Side-chain variants of a minibinder against a lumazine-binding protein

The starting design is an 84-residue minibinder that rests two helices, a strand and nearby loops against a lumazine-binding protein from Alphaproteobacteria, or possibly one domain of it.

Target sequence: MKPLLMAALMLGFSLPATASDGPAHVVTKLFDGMRAGDGDAIRALVVPGAKLDRLKKDGTLHQGTFEKWAGWVDTLKPGQADEQVFGVRVLQASDDLATVWAPFQVLFDGELVGCGVNQITLAREATGWRILYGIDQPTSEDCLTFRERIEAGQTNIR

Starting design: MFIITVEEFKSQAIENKGYSEEEADEILEKAKDAEVEFEENGQKFKAIFKAEEGKIYLENVDENWNFDILESIIVREFVKYVKK

Modelled complex:
Amino acid sequence: MKPLLMAALMLGFSLPATASDGPAHVVTKLFDGMRAGDGDAIRALVVPGAKLDRLKKDGTLHQGTFEKWAGWVDTLKPGQADEQVFGVRVLQASDDLATVWAPFQVLFDGELVGCGVNQITLAREATGWRILYGIDQPTSEDCLTFRERIEAGQTNIR
Amino acid sequence: MFIITVEEFKSQAIENKGYSEEEADEILEKAKDAEVEFEENGQKFKAIFKAEEGKIYLENVDENWNFDILESIIVREFVKYVKK
Repeated sequence: MKPLLMAALMLGFSLPATASDGPAHVVTKLFDGMRAGDGDAIRALVVPGAKLDRLKKDGTLHQGTFEKWAGWVDTLKPGQADEQVFGVRVLQASDDLATVWAPFQVLFDGELVGCGVNQITLAREATGWRILYGIDQPTSEDCLTFRERIEAGQTNIR
Repeated sequence: MFIITVEEFKSQAIENKGYSEEEADEILEKAKDAEVEFEENGQKFKAIFKAEEGKIYLENVDENWNFDILESIIVREFVKYVKK
């Protein structure tokens, strides 16, 4: 009886890539909010005033906020914009401080329109982890090549 | 005001829309100094290609848009302009 149970458990049980209420799961919920066109879901996951920046490949820094981004998300139809993350890594420095490194690709109306890396800083508050800063950078590569490199363990943007 | 360079335009066209470099250069040559108007999600835009500067200026941008999405829309609209 135990050998069959052990084999079934080994084959039939898979843990999710992110734990519930962990830093990576907050980032998953953030992009679920984008995908749903639900800016309020985004606002609930961020510290008020949290910055959201883009560092372009030419060195230009575009500074923004999650609030302005959430406002744009409110204009979307469900499924119109879709940021998908892959190869996500978590560096948790303490009980209260974490970084989520999240390579991404973005679809608009089902068309792949870009890819790069998010670096997202979170703080643990009494009610859970919240995002306090985000920055991304696009890659110069085509997105299939980029994804293959990330999934092979590389971390650099080209 | 949202600005993309010719290099960003070409990268979007080639890497994400499958154009060759020759096709992307042809689009830019045919749209040289054009003013392209379009509407997306209830918002009206005007994209101005200043060829001497190597830049496309987008007027009336709500600053909240995702950059990759907006670049993709600009390429799409310039292709439509050239092929009409």

Helix 3 of the binder lies across the target's strands, where binder Asp68 forms a salt bridge with target Arg54 and binder Ile69 sits among target Trp72, Val106 and Phe108. The loop before this helix meets target Lys68, Trp69 and Trp72, while helix 1 reaches target Lys56, Glu111, Val113 and Asp142.

All structures and binding changes described here are computational predictions, not experimental observations. Each step makes one or more swaps in the parent, meaning the best design so far.

Step 1. With D68M, predicted binding is essentially unchanged. Binder Asp68 in helix 3 pairs with target Arg54 and lies against Val113 and Gly114. Methionine gives up the salt bridge but keeps the other contacts and reaches target Phe104 and Pro138. The added nonpolar packing may offset the lost charge pair. The starting design remains the parent.

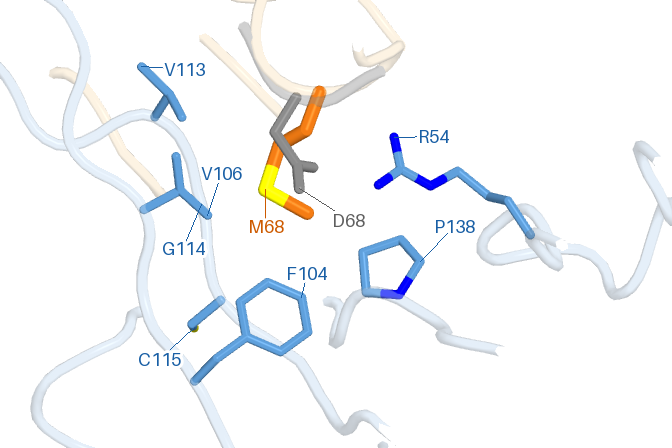
D68M, with the old side chain in gray, the new one in orange and target residues, including Arg54, Phe104, Val113 and Pro138, in blue. The close-ups each come from a single predicted structure, whose polar contacts are dashed; the text counts only contacts that most of the models share.

Step 2. S11N improves predicted binding. Binder Ser11 in helix 1 has no lasting contact with the target, whereas the longer asparagine reaches Ser140 in a target loop. A polar amide suits such a neighbor, and the extra reach probably accounts for the gain. S11N is carried forward.

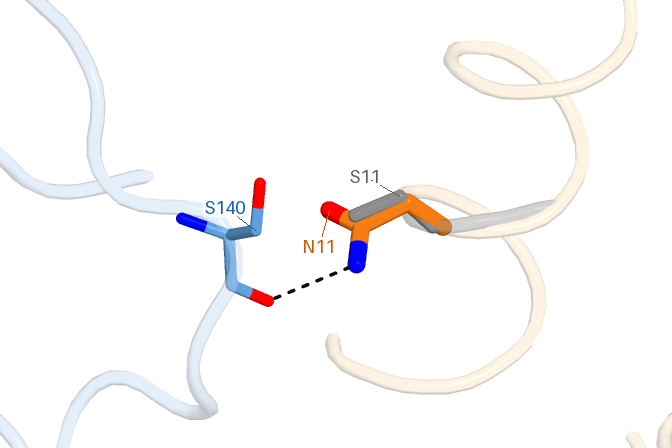
S11N beside target Ser140.

Step 3. K17R is computed to be unfavorable. Binder Lys17 in helix 1 forms a salt bridge with target Glu111, but arginine only grazes that residue. The charge is the same, so the bulkier guanidinium group may be harder to position for pairing in this parent. Lysine is kept.

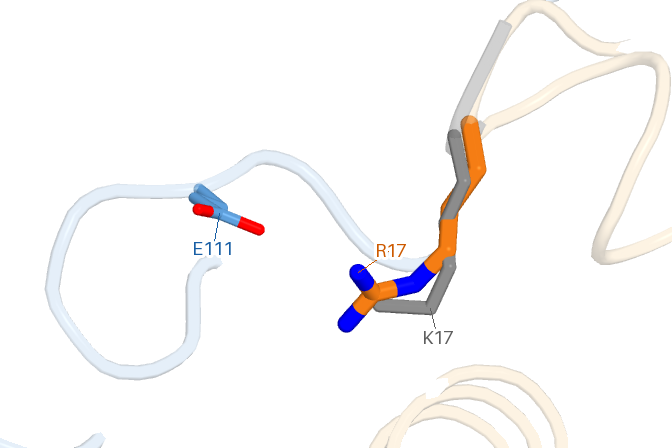
K17R beside target Glu111.

Step 4. Predicted affinity decreases sharply with I69Y. In helix 3, binder Ile69 fits among target Trp72, Val106 and Phe108. Tyrosine still meets both aromatic residues but loses Val106. This hydrophobic site seems to suit a compact, branched side chain better than a long ring with a polar tip, and the swap is dropped.

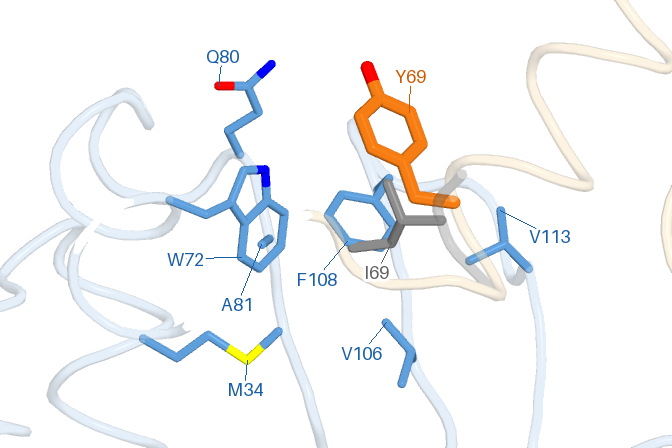
I69Y among target residues including Trp72, Val106 and Phe108.

Step 5. D68W reduces predicted binding. Tryptophan lies against target Arg54, Val113, Gly114 and Pro138 but cannot form the aspartate's salt bridge. New polar contacts appear elsewhere, while the backbone of binder Ile3 loses a hydrogen bond to target Lys56. Since methionine is tolerated without the charge, the bulk and rigidity of the indole are the likelier cause. Asp68 stays in the binder.

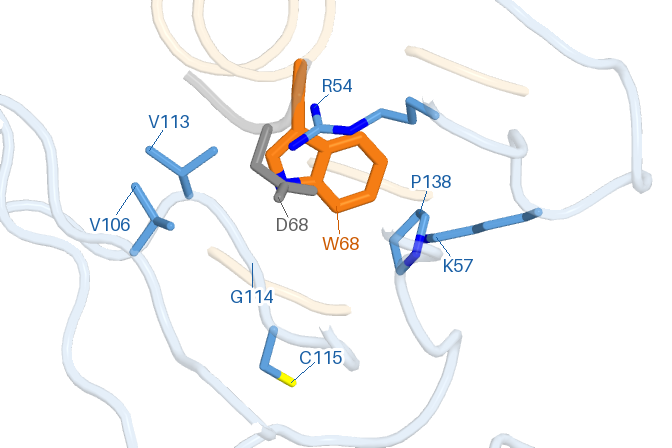
D68W with target Arg54, Val113, Gly114, Pro138 and their neighbors.

Step 6. For F67S, predicted affinity decreases. The ring of binder Phe67 in helix 3 rests on target Arg54, Lys56 and His62. Serine offers only a hydrogen bond to Arg54, and binder Glu8 also loses its salt bridge with target Lys56. Contacts gained elsewhere apparently cannot replace the ring's broad packing, so the parent stands.

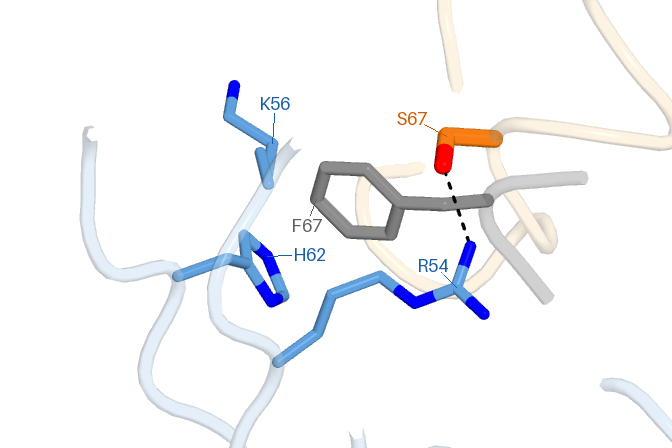
F67S with target Arg54, Lys56 and His62.

Step 7. W65G+D68V is computed to be highly unfavorable. In the parent, Trp65 of the binder loop leans on target Trp72, and binder Asp68 pairs with target Arg54. The swaps remove both the ring and the charge, and the variant cannot be placed reliably on the target. The loss cannot be assigned to either swap alone, and neither is kept.

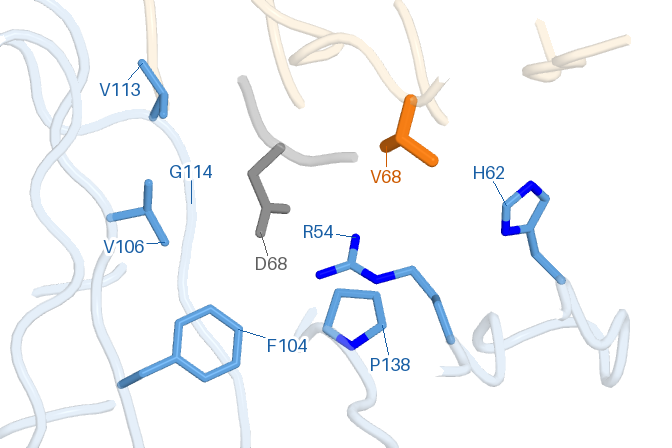
D68V, with the variant laid onto the parent's pose near target Arg54, Val113 and Gly114.

Step 8. With K17V+I69F, predicted binding is greatly reduced. Valine cannot reproduce the lysine's salt bridge with target Glu111, and phenylalanine puts a ring where isoleucine fits against target Trp72, Val106 and Phe108. No dependable binding arrangement emerges. The result agrees with that of I69Y, although the two swaps are not separated here, and the parent is retained.

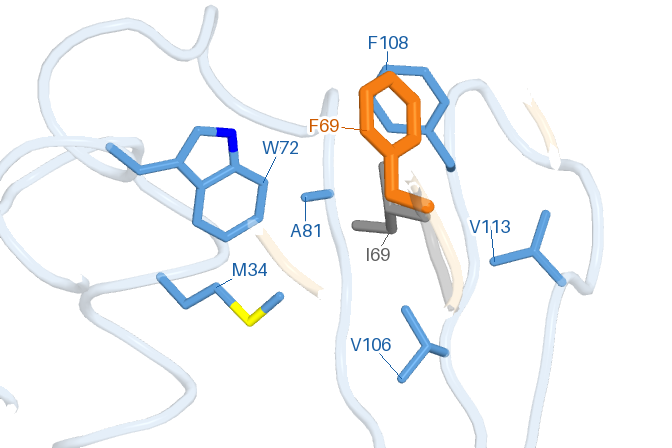
I69F, with the variant overlaid on the parent's pose near target Trp72, Val106 and Phe108.

Step 9. Predicted affinity increases with N64G. Asn64 in the binder loop lies against target Lys68 and Trp69, whereas glycine only brushes these residues and Trp72. The neighboring binder Glu63, however, now packs against target Lys68 and forms a salt bridge with it. Removing the side chain may give the loop the room or flexibility to make that pair. N64G joins S11N in the parent.

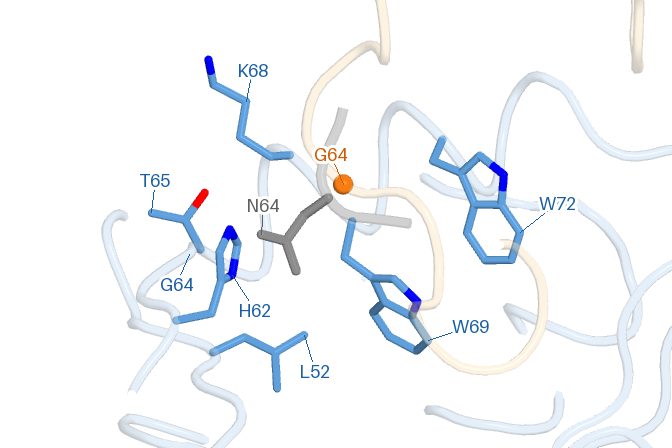
N64G with target residues including Lys68, Trp69 and Trp72.

Step 10. G64L strongly reduces predicted binding. Leucine makes fuller contact with target Trp72 than glycine does, but binder Glu63 no longer packs against target Lys68. Taken with the asparagine result, this suggests that a side chain here hinders the loop's fit even when it touches the target. Glycine is kept.

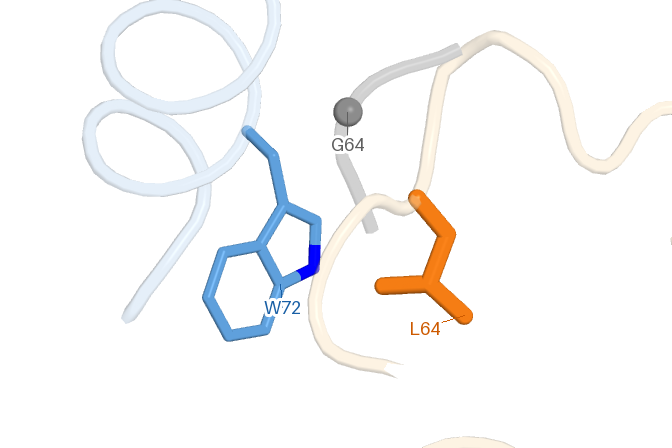
G64L beside target Trp72, with the parent laid onto the variant's pose.

Step 11. E8I+E15L is computed to be favorable. In helix 1, binder Glu8 pairs with target Lys56 but lies near Asp58, and binder Glu15 sits against target Asp142. After the swaps, Ile8 rests on target Lys57 and Leu15 on target Asp142. Binder Glu40 and Asn41 gain hydrogen bonds to target Gln80 and the Thr75 backbone, respectively, while binder Asn11 loses contact with target Ser140. Relief of repulsion between acidic groups plausibly outweighs the losses, though each swap's share is unknown. Both are carried forward.

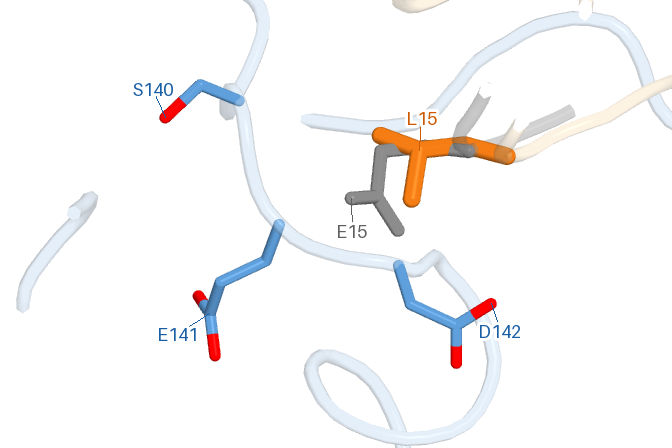
E15L beside target Ser140, Glu141 and Asp142.

Step 12. With N16Y+W65F, predicted affinity decreases steeply. Binder Asn16 in helix 1 lies on target Leu112 and Val113 and hydrogen bonds to the Val113 backbone, while binder Trp65 meets target Trp72. The variant has no trustworthy placement. Tyrosine may be too large to preserve the backbone bond, and phenylalanine may cover less of Trp72, but either or both could be responsible. The pair is set aside.

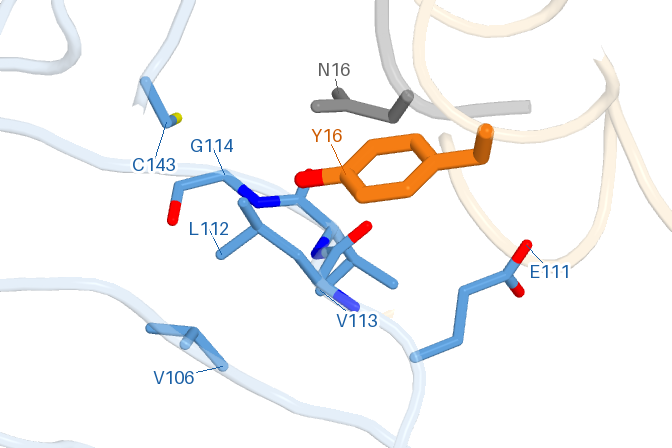
N16Y, with the variant superposed on the parent's pose near target Leu112, Val113 and Gly114.

Step 13. F67H+I73L leaves predicted binding about the same. In helix 3, His67 keeps the contacts with target Arg54 and His62 but not Lys56, and Leu73 meets target Phe108 as isoleucine does. Binder Asn11 regains a hydrogen bond to the backbone of target Ser140. Retaining a flat ring and an aliphatic side chain seems to preserve enough packing. The parent does not change.

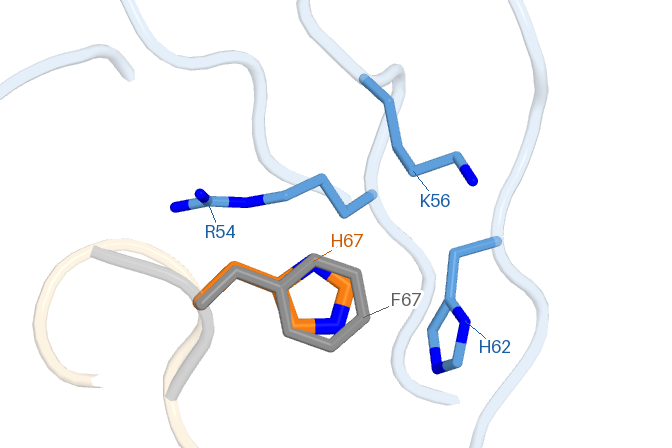
F67H with target Arg54, Lys56 and His62.

Step 14. Predicted binding is greatly reduced by W65E. A charged carboxylate replaces the indole that lies on target Trp72, and the model finds no reliable position for the binder. This single swap shows that binder position 65 matters in its own right, probably because aromatic packing anchors the loop. Tryptophan is retained.

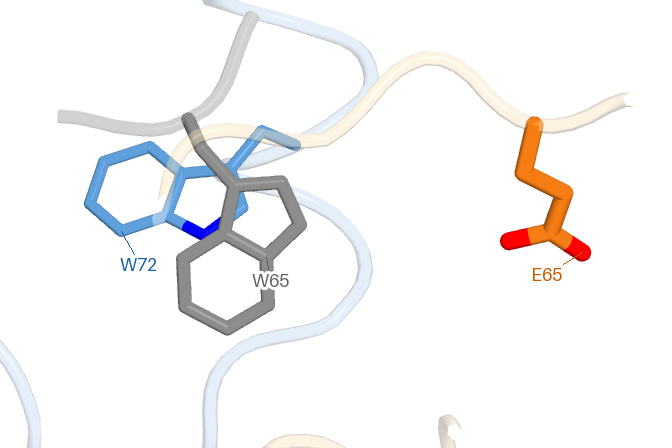
W65E, with the variant laid onto the parent's pose beside target Trp72.

Step 15. R76W is computed to be unfavorable. Binder Arg76 in helix 3 only skims target Phe108, and tryptophan finds no consistent partner. Binder Glu40 moves away from target Asp109 but also loses its hydrogen bond to target Gln80. The cost may therefore be indirect, with the large ring disturbing nearby binder residues. Arginine stays.

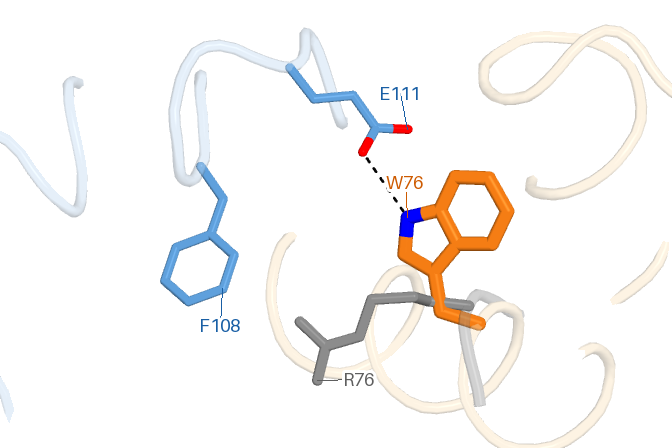
R76W near target Phe108 and Glu111.

Step 16. Predicted affinity is about unchanged with E40L. In strand 2, leucine keeps the contact with target Phe108, forfeits the hydrogen bond to Gln80 and removes a negative charge near Asp109. Binder Arg76 now forms a salt bridge with that target aspartate. The gains and losses appear to cancel, and the swap is not carried forward.

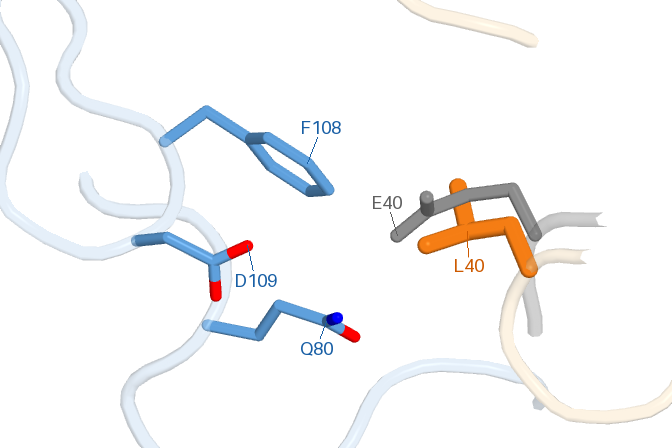
E40L with target Gln80, Phe108 and Asp109.

Step 17. E71M causes a large decrease in predicted affinity. Binder Glu71 in helix 3 pairs with target Lys57, whereas methionine makes no stable contact. Binder Ile8, Leu15 and Asn41 also lose their contacts with target Lys57, Asp142 and Thr75, respectively. These scattered losses suggest that the salt bridge helps position the binder as a whole. Glutamate is kept.

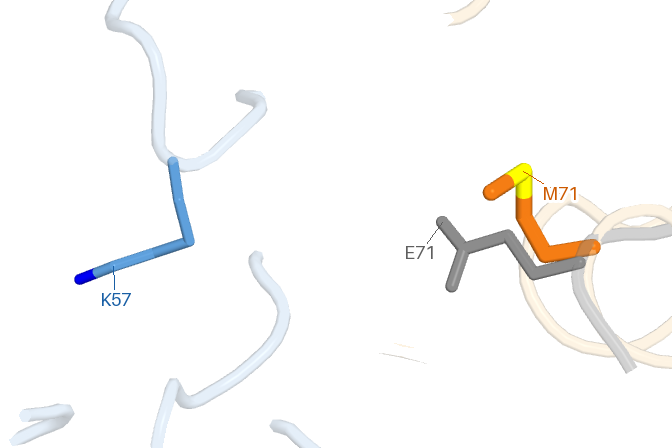
E71M beside target Lys57.

Step 18. K17R+S72A is computed to be roughly neutral. Binder Arg17 keeps the salt bridge with target Glu111, and Ala72 in helix 3 lies on target Val113 as serine does. Arginine fails to make this bridge in step 3, so its effect seems to depend on context. The contacts do not show whether S72A or the intervening swaps make the difference. The parent is retained.

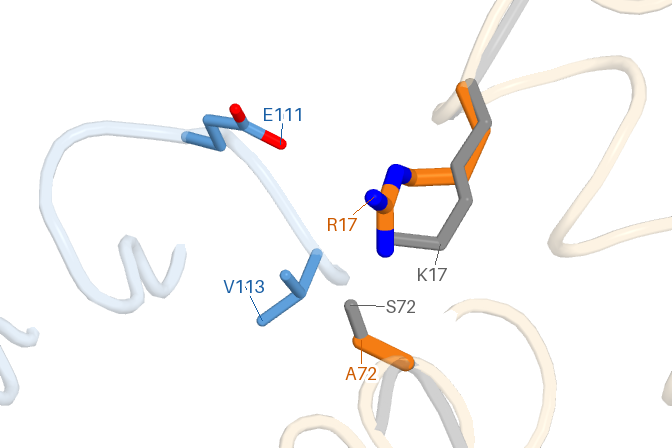
K17R+S72A with target Glu111 and Val113.

The best design overall is that of step 11, which carries E8I+S11N+E15L+N64G. Its predicted binding is greatly improved over the starting design, and its interface is modelled with confidence.

Final design: MFIITVEIFKNQAILNKGYSEEEADEILEKAKDAEVEFEENGQKFKAIFKAEEGKIYLENVDEGWNFDILESIIVREFVKYVKK

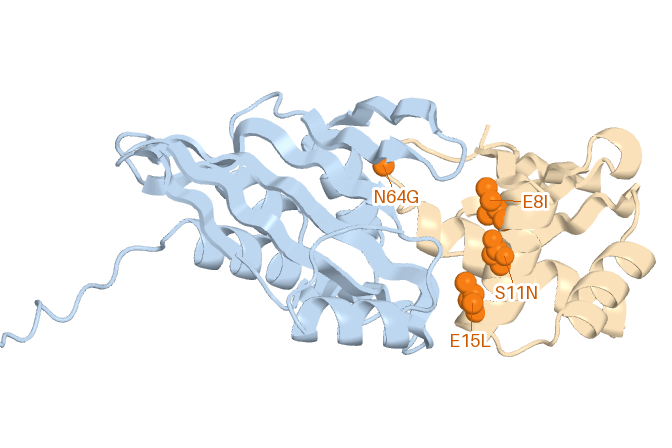
The whole final complex, with the target in pale blue, the binder in pale orange and side chains that differ from the start as orange spheres.

The predictions favor an interface built on helix 3 and the loop before it. Binder Trp65 and a compact, branched Ile69 cover the target's hydrophobic patch of Trp72, Val106 and Phe108, supported by an aliphatic residue at binder position 73. Position 67 prefers a flat ring against target Arg54 and His62, and position 68 accepts either aspartate or flexible methionine. Glycine is the best residue tried at position 64, where it appears to let binder Glu63 pair with target Lys68.

Around this core, the predictions favor complementary charges, with binder Glu71 facing target Lys57 and a basic residue at position 17, most consistently lysine, facing target Glu111. Nonpolar residues at binder positions 8 and 15, tested only together, are preferred to glutamates near target Asp58 and Asp142. Asparagine is favored over serine at position 11, although its contact does not persist in the final design, and binder Gln12 and Asn16 supply hydrogen bonds to the backbone of target Val113. The computed results argue against large rings at binder positions 68, 69 and 76, leucine at 64, serine at 67, and giving up Trp65 or Glu71.